The target is Group-specific protein.

Target sequence: MRYELFSVSGDHITTFESAWRFQEGEQIFVHDDQTKRNFIIIRLTHDVFQQNKHVIRLYCQEKKVYA

Starting antibody Fv, numbered sequentially along each chain: VH: EVQLVESGGGLVQPGGSLRLSCAASGFTLIGNSINWVRQAPGKGLEWVGEIYIGRYGTTTHYAESVKGRFTISRDDSKNSLYLQMNSLKTEDTAVYYCARIAYSRDSGSDGLLGMDPWGQGTTVTVSS VL: DIVMTQTPLSLSVTPGQPASISCKSSQSLVAFFGLHFLNWVLQKPGQSPQRLIYERSKRFSGVPDRFSGSGSGTDFTLKISRVEAEDVGVYYCMQNMDYITFGQGTKLEIK

Predicted starting complex, target first:
């Protein structure tokens, strides 16, 4: 499943593929070089495009990891 | 019935230490944050810090006024949270509450992203 | 930090009359799909704080429908359509978009 992760303000954070079915209330860590960002899924949408392209968009609140 | 109960308040001298407890009942900690909020005599509510309990890991955050001095921790065996307060100042004198924000319906919340429940509070007095 | 500013800080109301409390945030509290990270909390005299409103306008179970929350962006209002004696206390707005901050509180008294 293709996932697109957004902040609550609408900023795109990352895009990834996973077989896991993420749900509202779940926690996600996003790693970026030397940093680790902690997100909580607040809302999700199922977006179906032409040719049966299915994207799941995750709208997340960040709980910042200091340093 | 979901409940939070604070305990451990008391009188302590400036520079001293005290540990508060917040006992949770009627809900699972995973998918919630537990927040410490204090109220100085005659003053309003001031957020102190949070512990977010995620399935894959726990995070903590603190107000600038307490950062480096206060630490929030959990004890799953007692379904409890602790606020360790070190290097206490007279300005830390307050009633301390714990309160929940739920992110998952599995926790039994009827108001996700709302602050509920609140405990009854425990009083900390920092005085020479 | 997101600063929350309440006005007035005190009001005195004749029973049965409406009351209105304003709360302004230093940053927008609006997210996608009209989600608002704004809450209202009531502290009655001698009691701990209690739940009132979440997500700007949703009442917690047991909260009378004379309480209503409204607003958008940075400007929010709590209204009580007809004040009763049991409504006496201090009302706080609270944001939970970026950690938590409270307004200064608004003390509601009966004339």
């Amino acid at each position: 499943m293709r996932y697109e992760l957004f902040s609550v303000s609408g900023d795109h954070i990352t895009t990834f593929e996973s077989a896991w079915r993420f749900q509202e209330g779940e926690q996600i860590f996003v790693h970026d070089d030397q940093t680790k960002r902690n997100f909580i899924i607040i809302r999700l949408t199922h977006d179906v495009f032409q040719q049966n392209k299915h994207v799941i968009r995750l709208y997340c609140q960040e709980k910042k990891v200091y340093a | 019935e979901v409940q939070l109960v604070e305990s451990g308040g008391g009188l302590v001298q400036p520079g001293g230490s005290l540990r508060l407890s917040c006992a949770a009942s009627g809900f699972t900690l995973i998918g919630n944050s537990i927040n410490w909020v204090r109220q100085a005599p005659g003053k309003g509510l001031e957020w102190v810090g949070e512990i977010y309990i995620g399935r894959y890991g726990t995070t903590t955050h603190y107000a600038e006024s307490v950062k480096g001095r206060f630490t929030i921790s959990r004890d799953d065996s007692k379904n409890s949270l602790y606020l360790q307060m070190n290097s206490l100042k007279t300005e830390d004198t307050a009633v301390y509450y714990c309160a929940r924000i739920a992110y998952s319906r599995d926790s039994g919340s009827d108001g996700l992203l709302g602050m509920d429940p609140w405990g009854q509070g425990t009083t900390v007095t920092v005085s020479s | 930090d997101i600063v929350m500013t309440q006005t007035p800080l005190s009001l005195s109301v004749t029973p049965g009359q409406p009351a209105s409390i304003s709360c302004k945030s230093s940053q927008s509290l609006v997210a996608f799909f009209g989600l608002h990270f704004l809450n209202w909390v009531l502290q009655k005299p001698g009691q701990s704080p209690q739940r009132l409103i979440y997500e700007r306008s949703k009442r917690f179970s047991g909260v009378p429908d004379r309480f209503s929350g409204s607003g958008s962006g940075t400007d929010f209002t709590l209204k009580i359509s007809r004040v009763e004696a049991e409504d006496v206390g201090v009302y706080y707005c609270m944001q939970n978009m970026d950690y938590i901050t409270f307004g200064q509180g608004t003390k509601l008294e009966i004339k």

All structures and binding outcomes here are computed predictions, with no measurements behind them.

Heavy Tyr103 to Trp with light Leu35 to Phe: a far worse predicted binder than the starting design, which serves as the reference. Heavy Tyr103 rests on target Ile40 and Ile42 and hydrogen-bonds to Lys63. Trp gains a backbone bond to target Gly25 but gives up Ile42 and the Lys63 bond, while light Phe35 moves against Ile42. The missing hydroxyl or the added bulk may be responsible, but the two mutations cannot be separated.

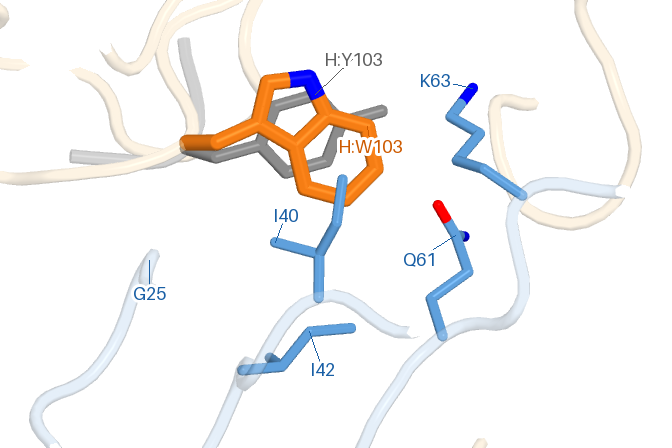
Heavy Tyr103 to Trp, with the old side chain gray, the new one orange, and target Gly25, Ile40, Ile42, Gln61 and Lys63 blue. Throughout, dashed lines are the polar contacts of just the one model drawn; some don't hold up in repeat predictions, and the text doesn't count them.

Pairing heavy Gly54 to Tyr with light Ala31 to Trp gives a complex predicted to be far looser than the reference. Tyr reaches target Gln27 and Phe29, and Trp extends the alanine's contact with target Val8 to Ser7, Ile42, Tyr59 and Cys60. However, the binder shifts and heavy Tyr56 loses target Gln27, suggesting that the larger rings displace the existing fit.

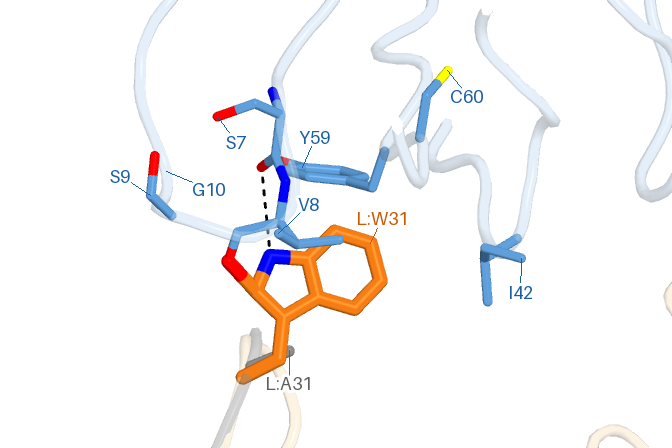
Light Ala31 to Trp, with target Ser7, Val8, Ile42, Tyr59 and Cys60.

Mutating heavy Tyr56 to Phe and heavy Tyr103 to Asn is expected to lower affinity for the target. Phe preserves the contacts with target Gln27 and Phe29, whereas Asn keeps target Ile40 but loses Ile42 and the Lys63 hydrogen bond. Light Phe32 also loses its backbone bond to target Val8. The shortened heavy residue 103 is the likelier cause.

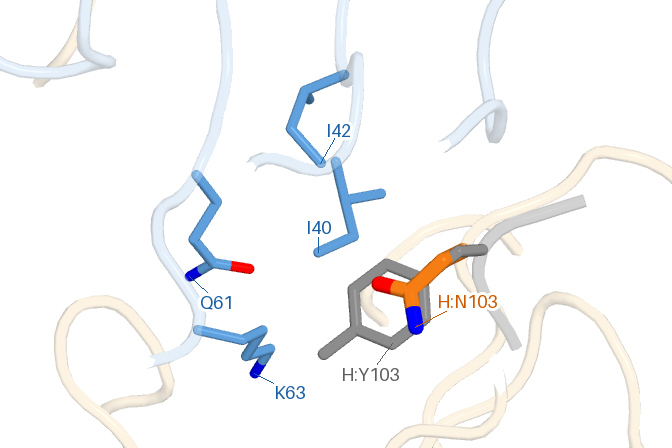
Heavy Tyr103 to Asn, with target Ile40, Ile42, Gln61 and Lys63.

For the variant combining heavy Tyr103 to Ser and light Met97 to Tyr, the modelled interface binds worse. Ser only grazes the target, giving up the ring's hydrophobic packing and the bond to Lys63. Light Tyr97 retains a backbone bond to target Gln61 and adds contact with Val8, apparently too little to compensate.

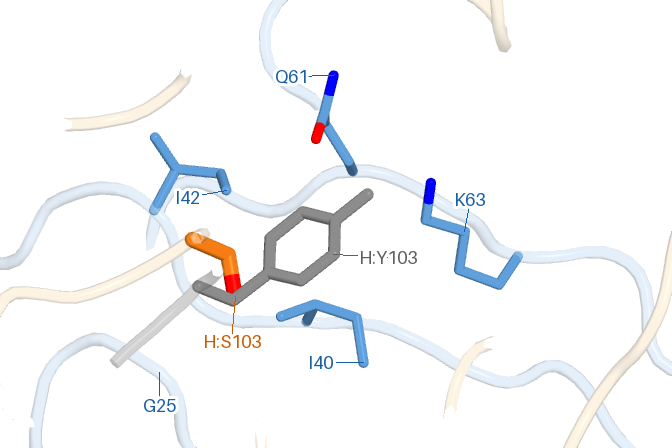
Heavy Tyr103 to Ser, with target Gly25, Ile40, Ile42, Gln61 and Lys63.

After heavy Glu50 to Gly and light Leu35 to Phe, the binder is predicted to hold the target more loosely than the reference does. Removing the carboxylate eliminates the salt bridge to target Lys63, a plausible source of the loss. Light Phe35 merely brushes target Arg43, and light Tyr99 loses its bond to the backbone of target Lys64.

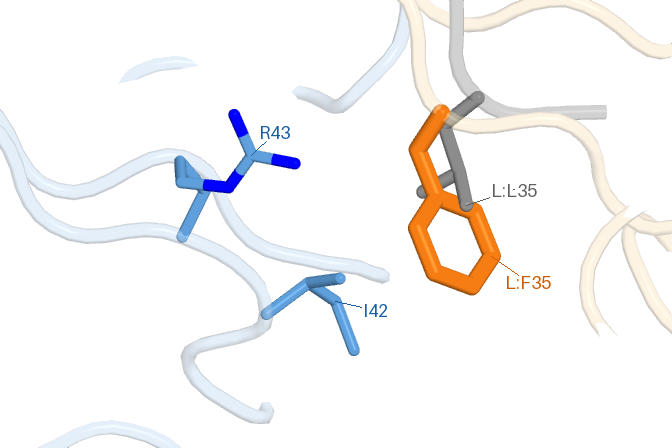
Light Leu35 to Phe, with target Ile42 and Arg43.

Heavy Gly57 to Arg with light Ala31 to Met: a worse binder by prediction. Arg keeps the backbone bond to target Gln27 and reaches Phe29, but brings a positive charge close to target Lys36. Met adds contact with target Tyr59, while light Phe33 loses target Arg43. Repulsion and disturbed neighbouring contacts may outweigh the new packing.

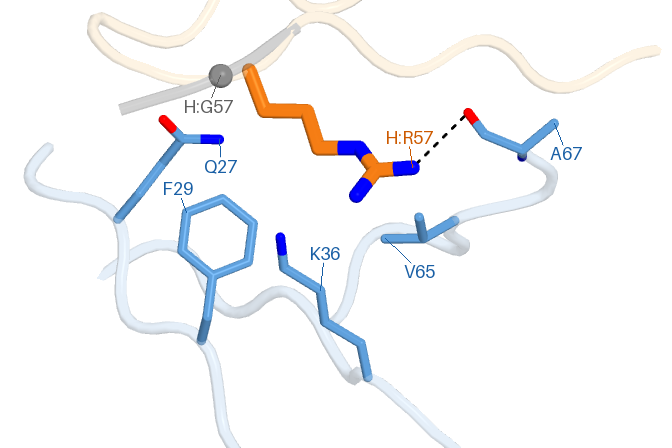
Heavy Gly57 to Arg, with target Gln27, Phe29 and Lys36.

Pairing heavy Leu112 to Arg with light Met97 to His gives a complex predicted to be tighter than the reference. Leu has no stable target contact, whereas Arg lies against target Glu24, forms a salt bridge with it and hydrogen-bonds to the Ile42 backbone. His preserves the backbone bond to target Gln61. Heavy Tyr52 and Tyr103 gain bonds to the target Gly25 backbone, although heavy Tyr56 releases target Gln27. Arginine's reach and charge offer a plausible explanation, but its effect is not isolated. Both mutations enter the reference.

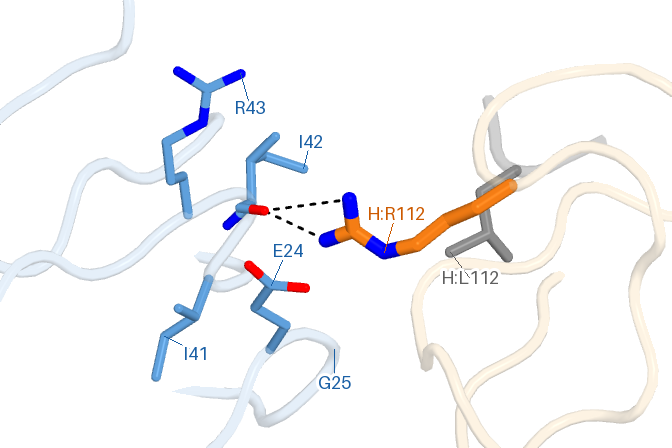
Heavy Leu112 to Arg, with target Glu24, Gly25, Ile41, Ile42 and Arg43.

Mutating heavy Arg105 to Ser and heavy Arg112 to Tyr is expected to reduce affinity. In the updated reference, both arginines form salt bridges with target Glu24. Ser makes no lasting contact, and Tyr only skims the surface, without the bond to the target Ile42 backbone. The result suggests that this acidic site favors positively charged partners.

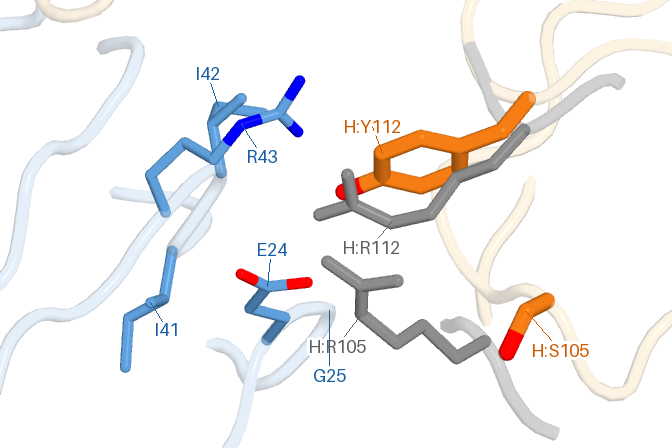
Heavy Arg112 to Tyr and Arg105 to Ser, with target Glu24, Gly25, Ile41, Ile42 and Arg43.

For the variant with heavy Arg105 to Asn and light Tyr99 to Met, computed binding is worse. Neutral Asn cannot maintain the salt bridge to target Glu24. Met lies against target Tyr66, giving up the tyrosine's contacts with target Lys63 and Lys64, including a hydrogen bond to the Lys64 backbone. Either polar loss could account for the decline.

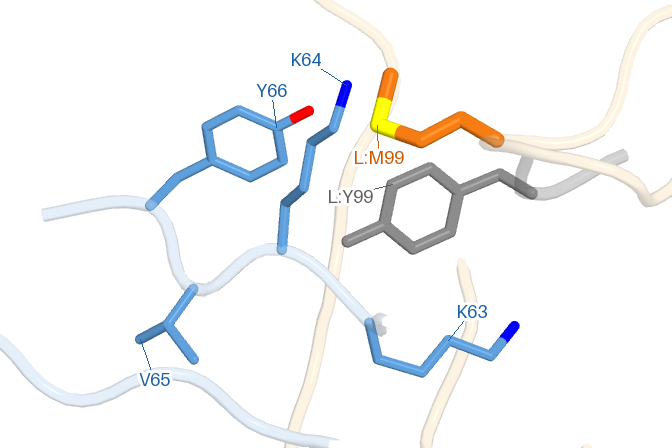
Light Tyr99 to Met, with target Lys63, Lys64, Val65 and Tyr66.

After heavy Ser104 to Ala and light Tyr99 to Phe, the binder is predicted to hold on about as tightly as the reference, which is retained. Ala, like Ser, sits at the fringe of target Glu24 and Gly25. Phe trades target Lys63 and Lys64 for Tyr66, suggesting that the hydrogen bond from light Tyr99 is dispensable in this setting.

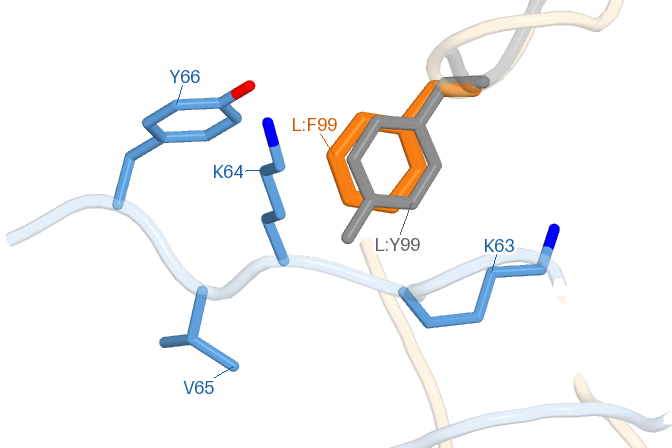
Light Tyr99 to Phe, with target Lys63, Lys64, Val65 and Tyr66.

Heavy Gly31 to Asn with heavy Ser104 to Gly: a better predicted binder, and the new reference. Asn turns a marginal approach to target Gly25 into close contact, and light Phe32 gains target Cys60. Heavy Gly104 remains at the edge of target Glu24 and Gly25. Its flexibility may help the loop settle, but neither mutation can be credited alone.

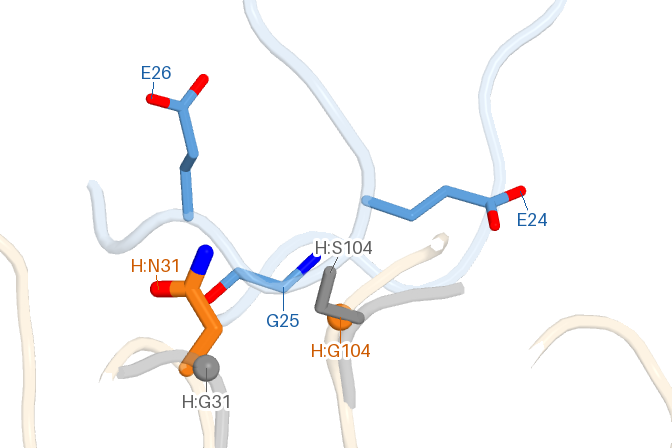
Heavy Gly31 to Asn and Ser104 to Gly, with target Glu24, Gly25 and Glu26.

Combining heavy Arg105 to Ser with light Asn96 to Phe gives a looser predicted complex than the reference. The short Ser loses most of the arginine's contact with target Glu24. Phe preserves the bond to target Gln61, which is made by the binder's backbone. Weaker engagement of Glu24 is again a reasonable explanation, though Phe may contribute.

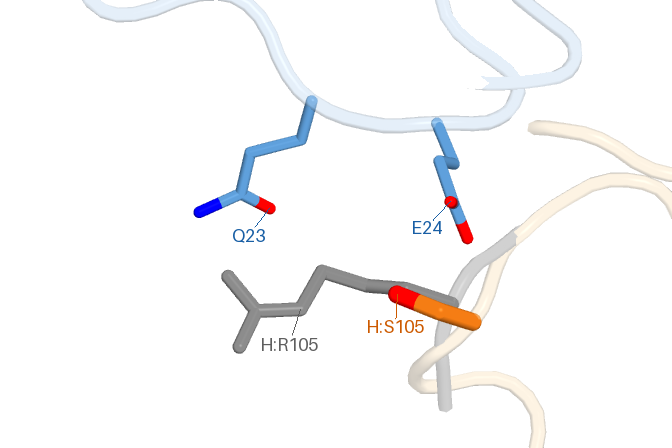
Heavy Arg105 to Ser, with target Gln23 and Glu24.

Mutating light Leu35 to Met and light Asn96 to Phe is expected to lower affinity sharply. Met presses against target Ile42 and Arg43, where Leu only brushes Ile42, and Phe keeps the backbone bond to target Gln61. Meanwhile, heavy Arg112 loses both its salt bridge to target Glu24 and its bond to the Ile42 backbone. Met may compete for space with that arginine, exchanging valuable polar interactions for packing.

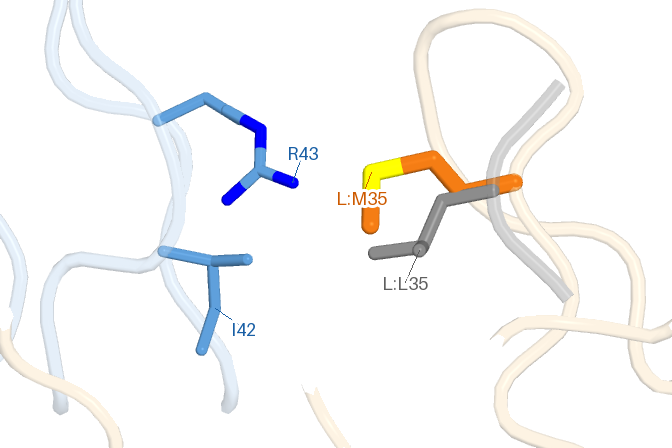
Light Leu35 to Met, with target Ile42 and Arg43.

For the variant carrying light Phe33 to Ile and light Asn96 to Val, the modelled interface binds worse. Ile still meets target Arg43 and Tyr59, and Val keeps the backbone bond to target Gln61, so the local contacts do not explain the result. Farther away, heavy Asn31 and Tyr52 lose interactions with target Gly25, possibly reflecting a wider rearrangement.

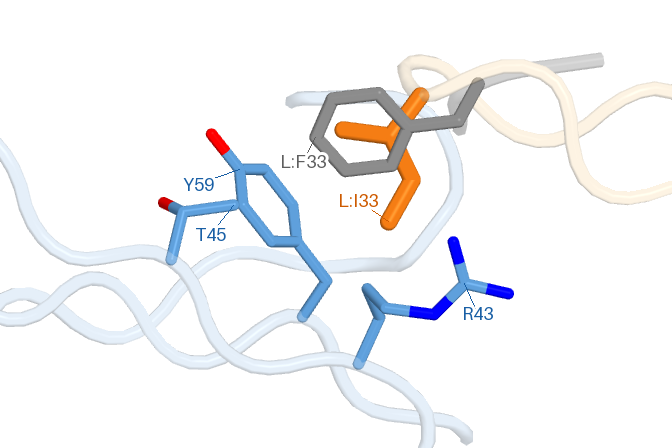
Light Phe33 to Ile, with target Arg43, Thr45 and Tyr59.

After heavy Arg55 to Gln and light Phe37 to Ile, the binder's predicted grip is looser than that of the reference. Gln gains a backbone bond to target Gln27, but Ile loses the ring's contact with target Val8 and scarcely reaches Gln61. Heavy Asn31 and Tyr52 also let go of target Gly25. The broad aromatic ring may span Val8 and Gln61 better than a branched side chain can.

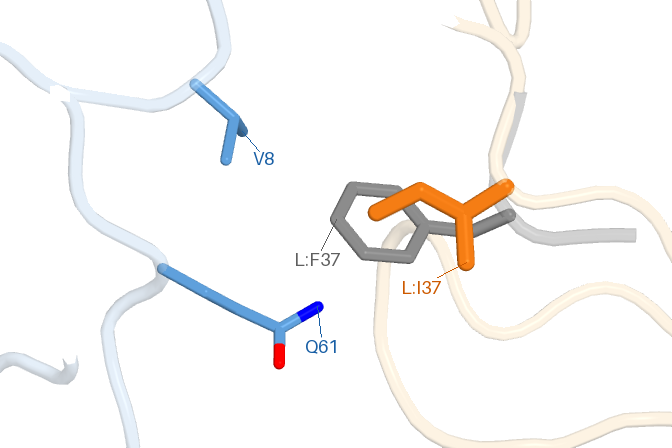
Light Phe37 to Ile, with target Val8 and Gln61.

Heavy Glu50 to Lys with heavy Arg105 to Gly: a far worse binder by prediction. Lys replaces the salt bridge to target Lys63 with a close pair of positive charges, while Gly leaves little contact with target Glu24. Disrupting both charged sites probably explains the size of the drop.

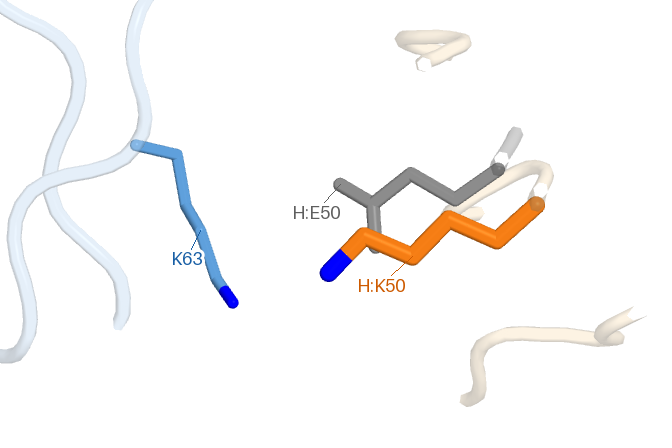
Heavy Glu50 to Lys, with target Lys63.

Pairing heavy Gly57 to Ser with heavy Ala102 to Pro leaves predicted binding about level with the reference, and neither mutation is kept. Ser gains a hydrogen bond to target Gln27 and contact with Phe29, while Pro, like Ala, has no stable target contact. Light Phe32 loses target Cys60. The pair appears tolerated, but the added contacts bring no evident net benefit.

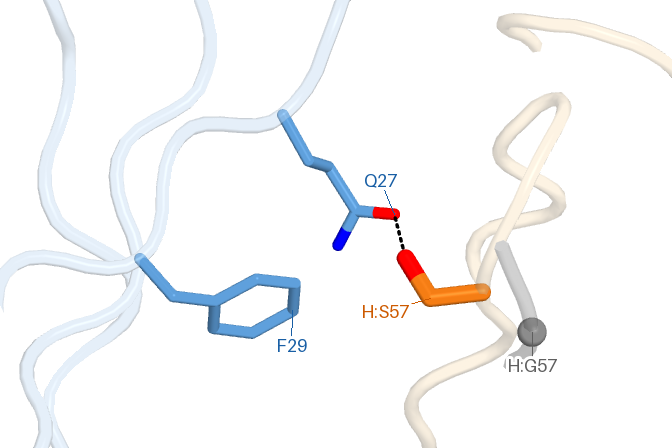
Heavy Gly57 to Ser, with target Gln27 and Phe29.

Mutating heavy Gly104 to Asn and light His97 to Asn is expected to weaken affinity. Light Asn97 loses the backbone bond to target Gln61. Heavy Asn104 remains peripheral, but heavy Tyr103 loses its backbone bond to target Gly25 and heavy Arg112 no longer lies snugly against target Glu24. Both mutations may therefore act through loop shape.

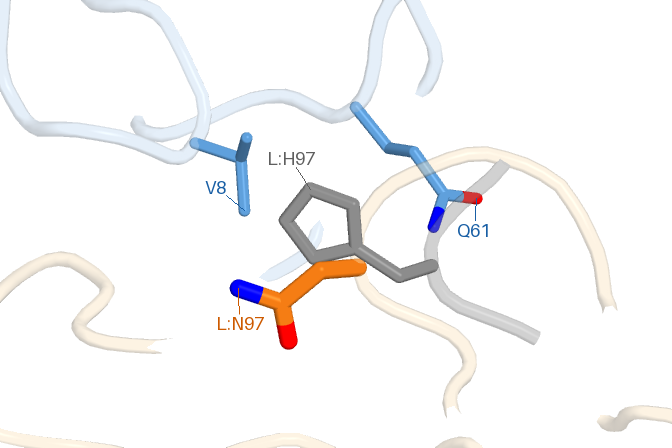
Light His97 to Asn, with target Val8 and Gln61.

The best design overall carries heavy Gly31 to Asn, Ser104 to Gly and Leu112 to Arg, together with light Met97 to His. It is predicted to bind better than the starting design, and its interface is modelled with confidence.

Final sequence: VH: EVQLVESGGGLVQPGGSLRLSCAASGFTLINNSINWVRQAPGKGLEWVGEIYIGRYGTTTHYAESVKGRFTISRDDSKNSLYLQMNSLKTEDTAVYYCARIAYGRDSGSDGRLGMDPWGQGTTVTVSS VL: DIVMTQTPLSLSVTPGQPASISCKSSQSLVAFFGLHFLNWVLQKPGQSPQRLIYERSKRFSGVPDRFSGSGSGTDFTLKISRVEAEDVGVYYCMQNHDYITFGQGTKLEIK

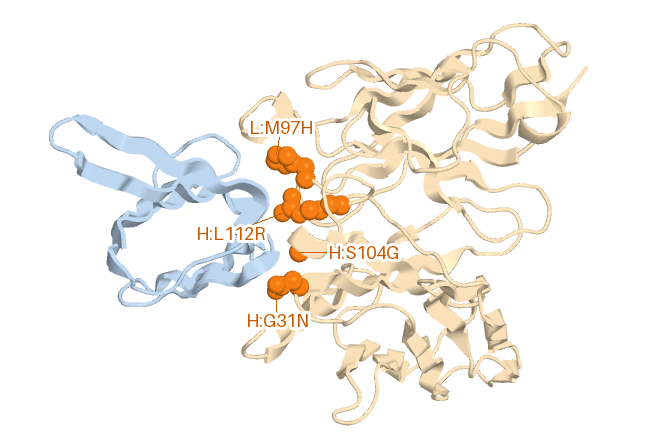
The whole final complex, with the target pale blue, the binder pale orange and the side chains that differ from the start as orange spheres.

The predictions favor a binder that combines aromatic packing with matched charges. On the heavy chain, this means an acidic residue at 50 for target Lys63, and long, positive side chains at 105 and 112 for target Glu24. Tyr is preferred at heavy 103, where it covers target Ile40 and Ile42 while hydrogen-bonding to Gln61 and Lys63. Heavy Tyr52 and Asn31 engage target Gly25, and a small residue suits heavy 104 nearby.

On the light chain, the favored design keeps Phe32, Phe33 and Phe37 over the target surface around Val8, Arg43, Tyr59 and Gln61. Light 96 and 97 bond to target Gln61 through their backbones, although preserving those bonds does not ensure equal predicted affinity. Light 99 appears to accept Tyr or Phe.

Because the mutations come in pairs, preferences at single positions remain inferences. Within that limit, the predictions argue against placing positive charge beside target Lys63 or Lys36, removing the partners of target Glu24, enlarging light Ala31, or replacing light Leu35 with Phe or Met. Extra packing is not favored when it costs the salt bridges and hydrogen bonds at the centre of the interface.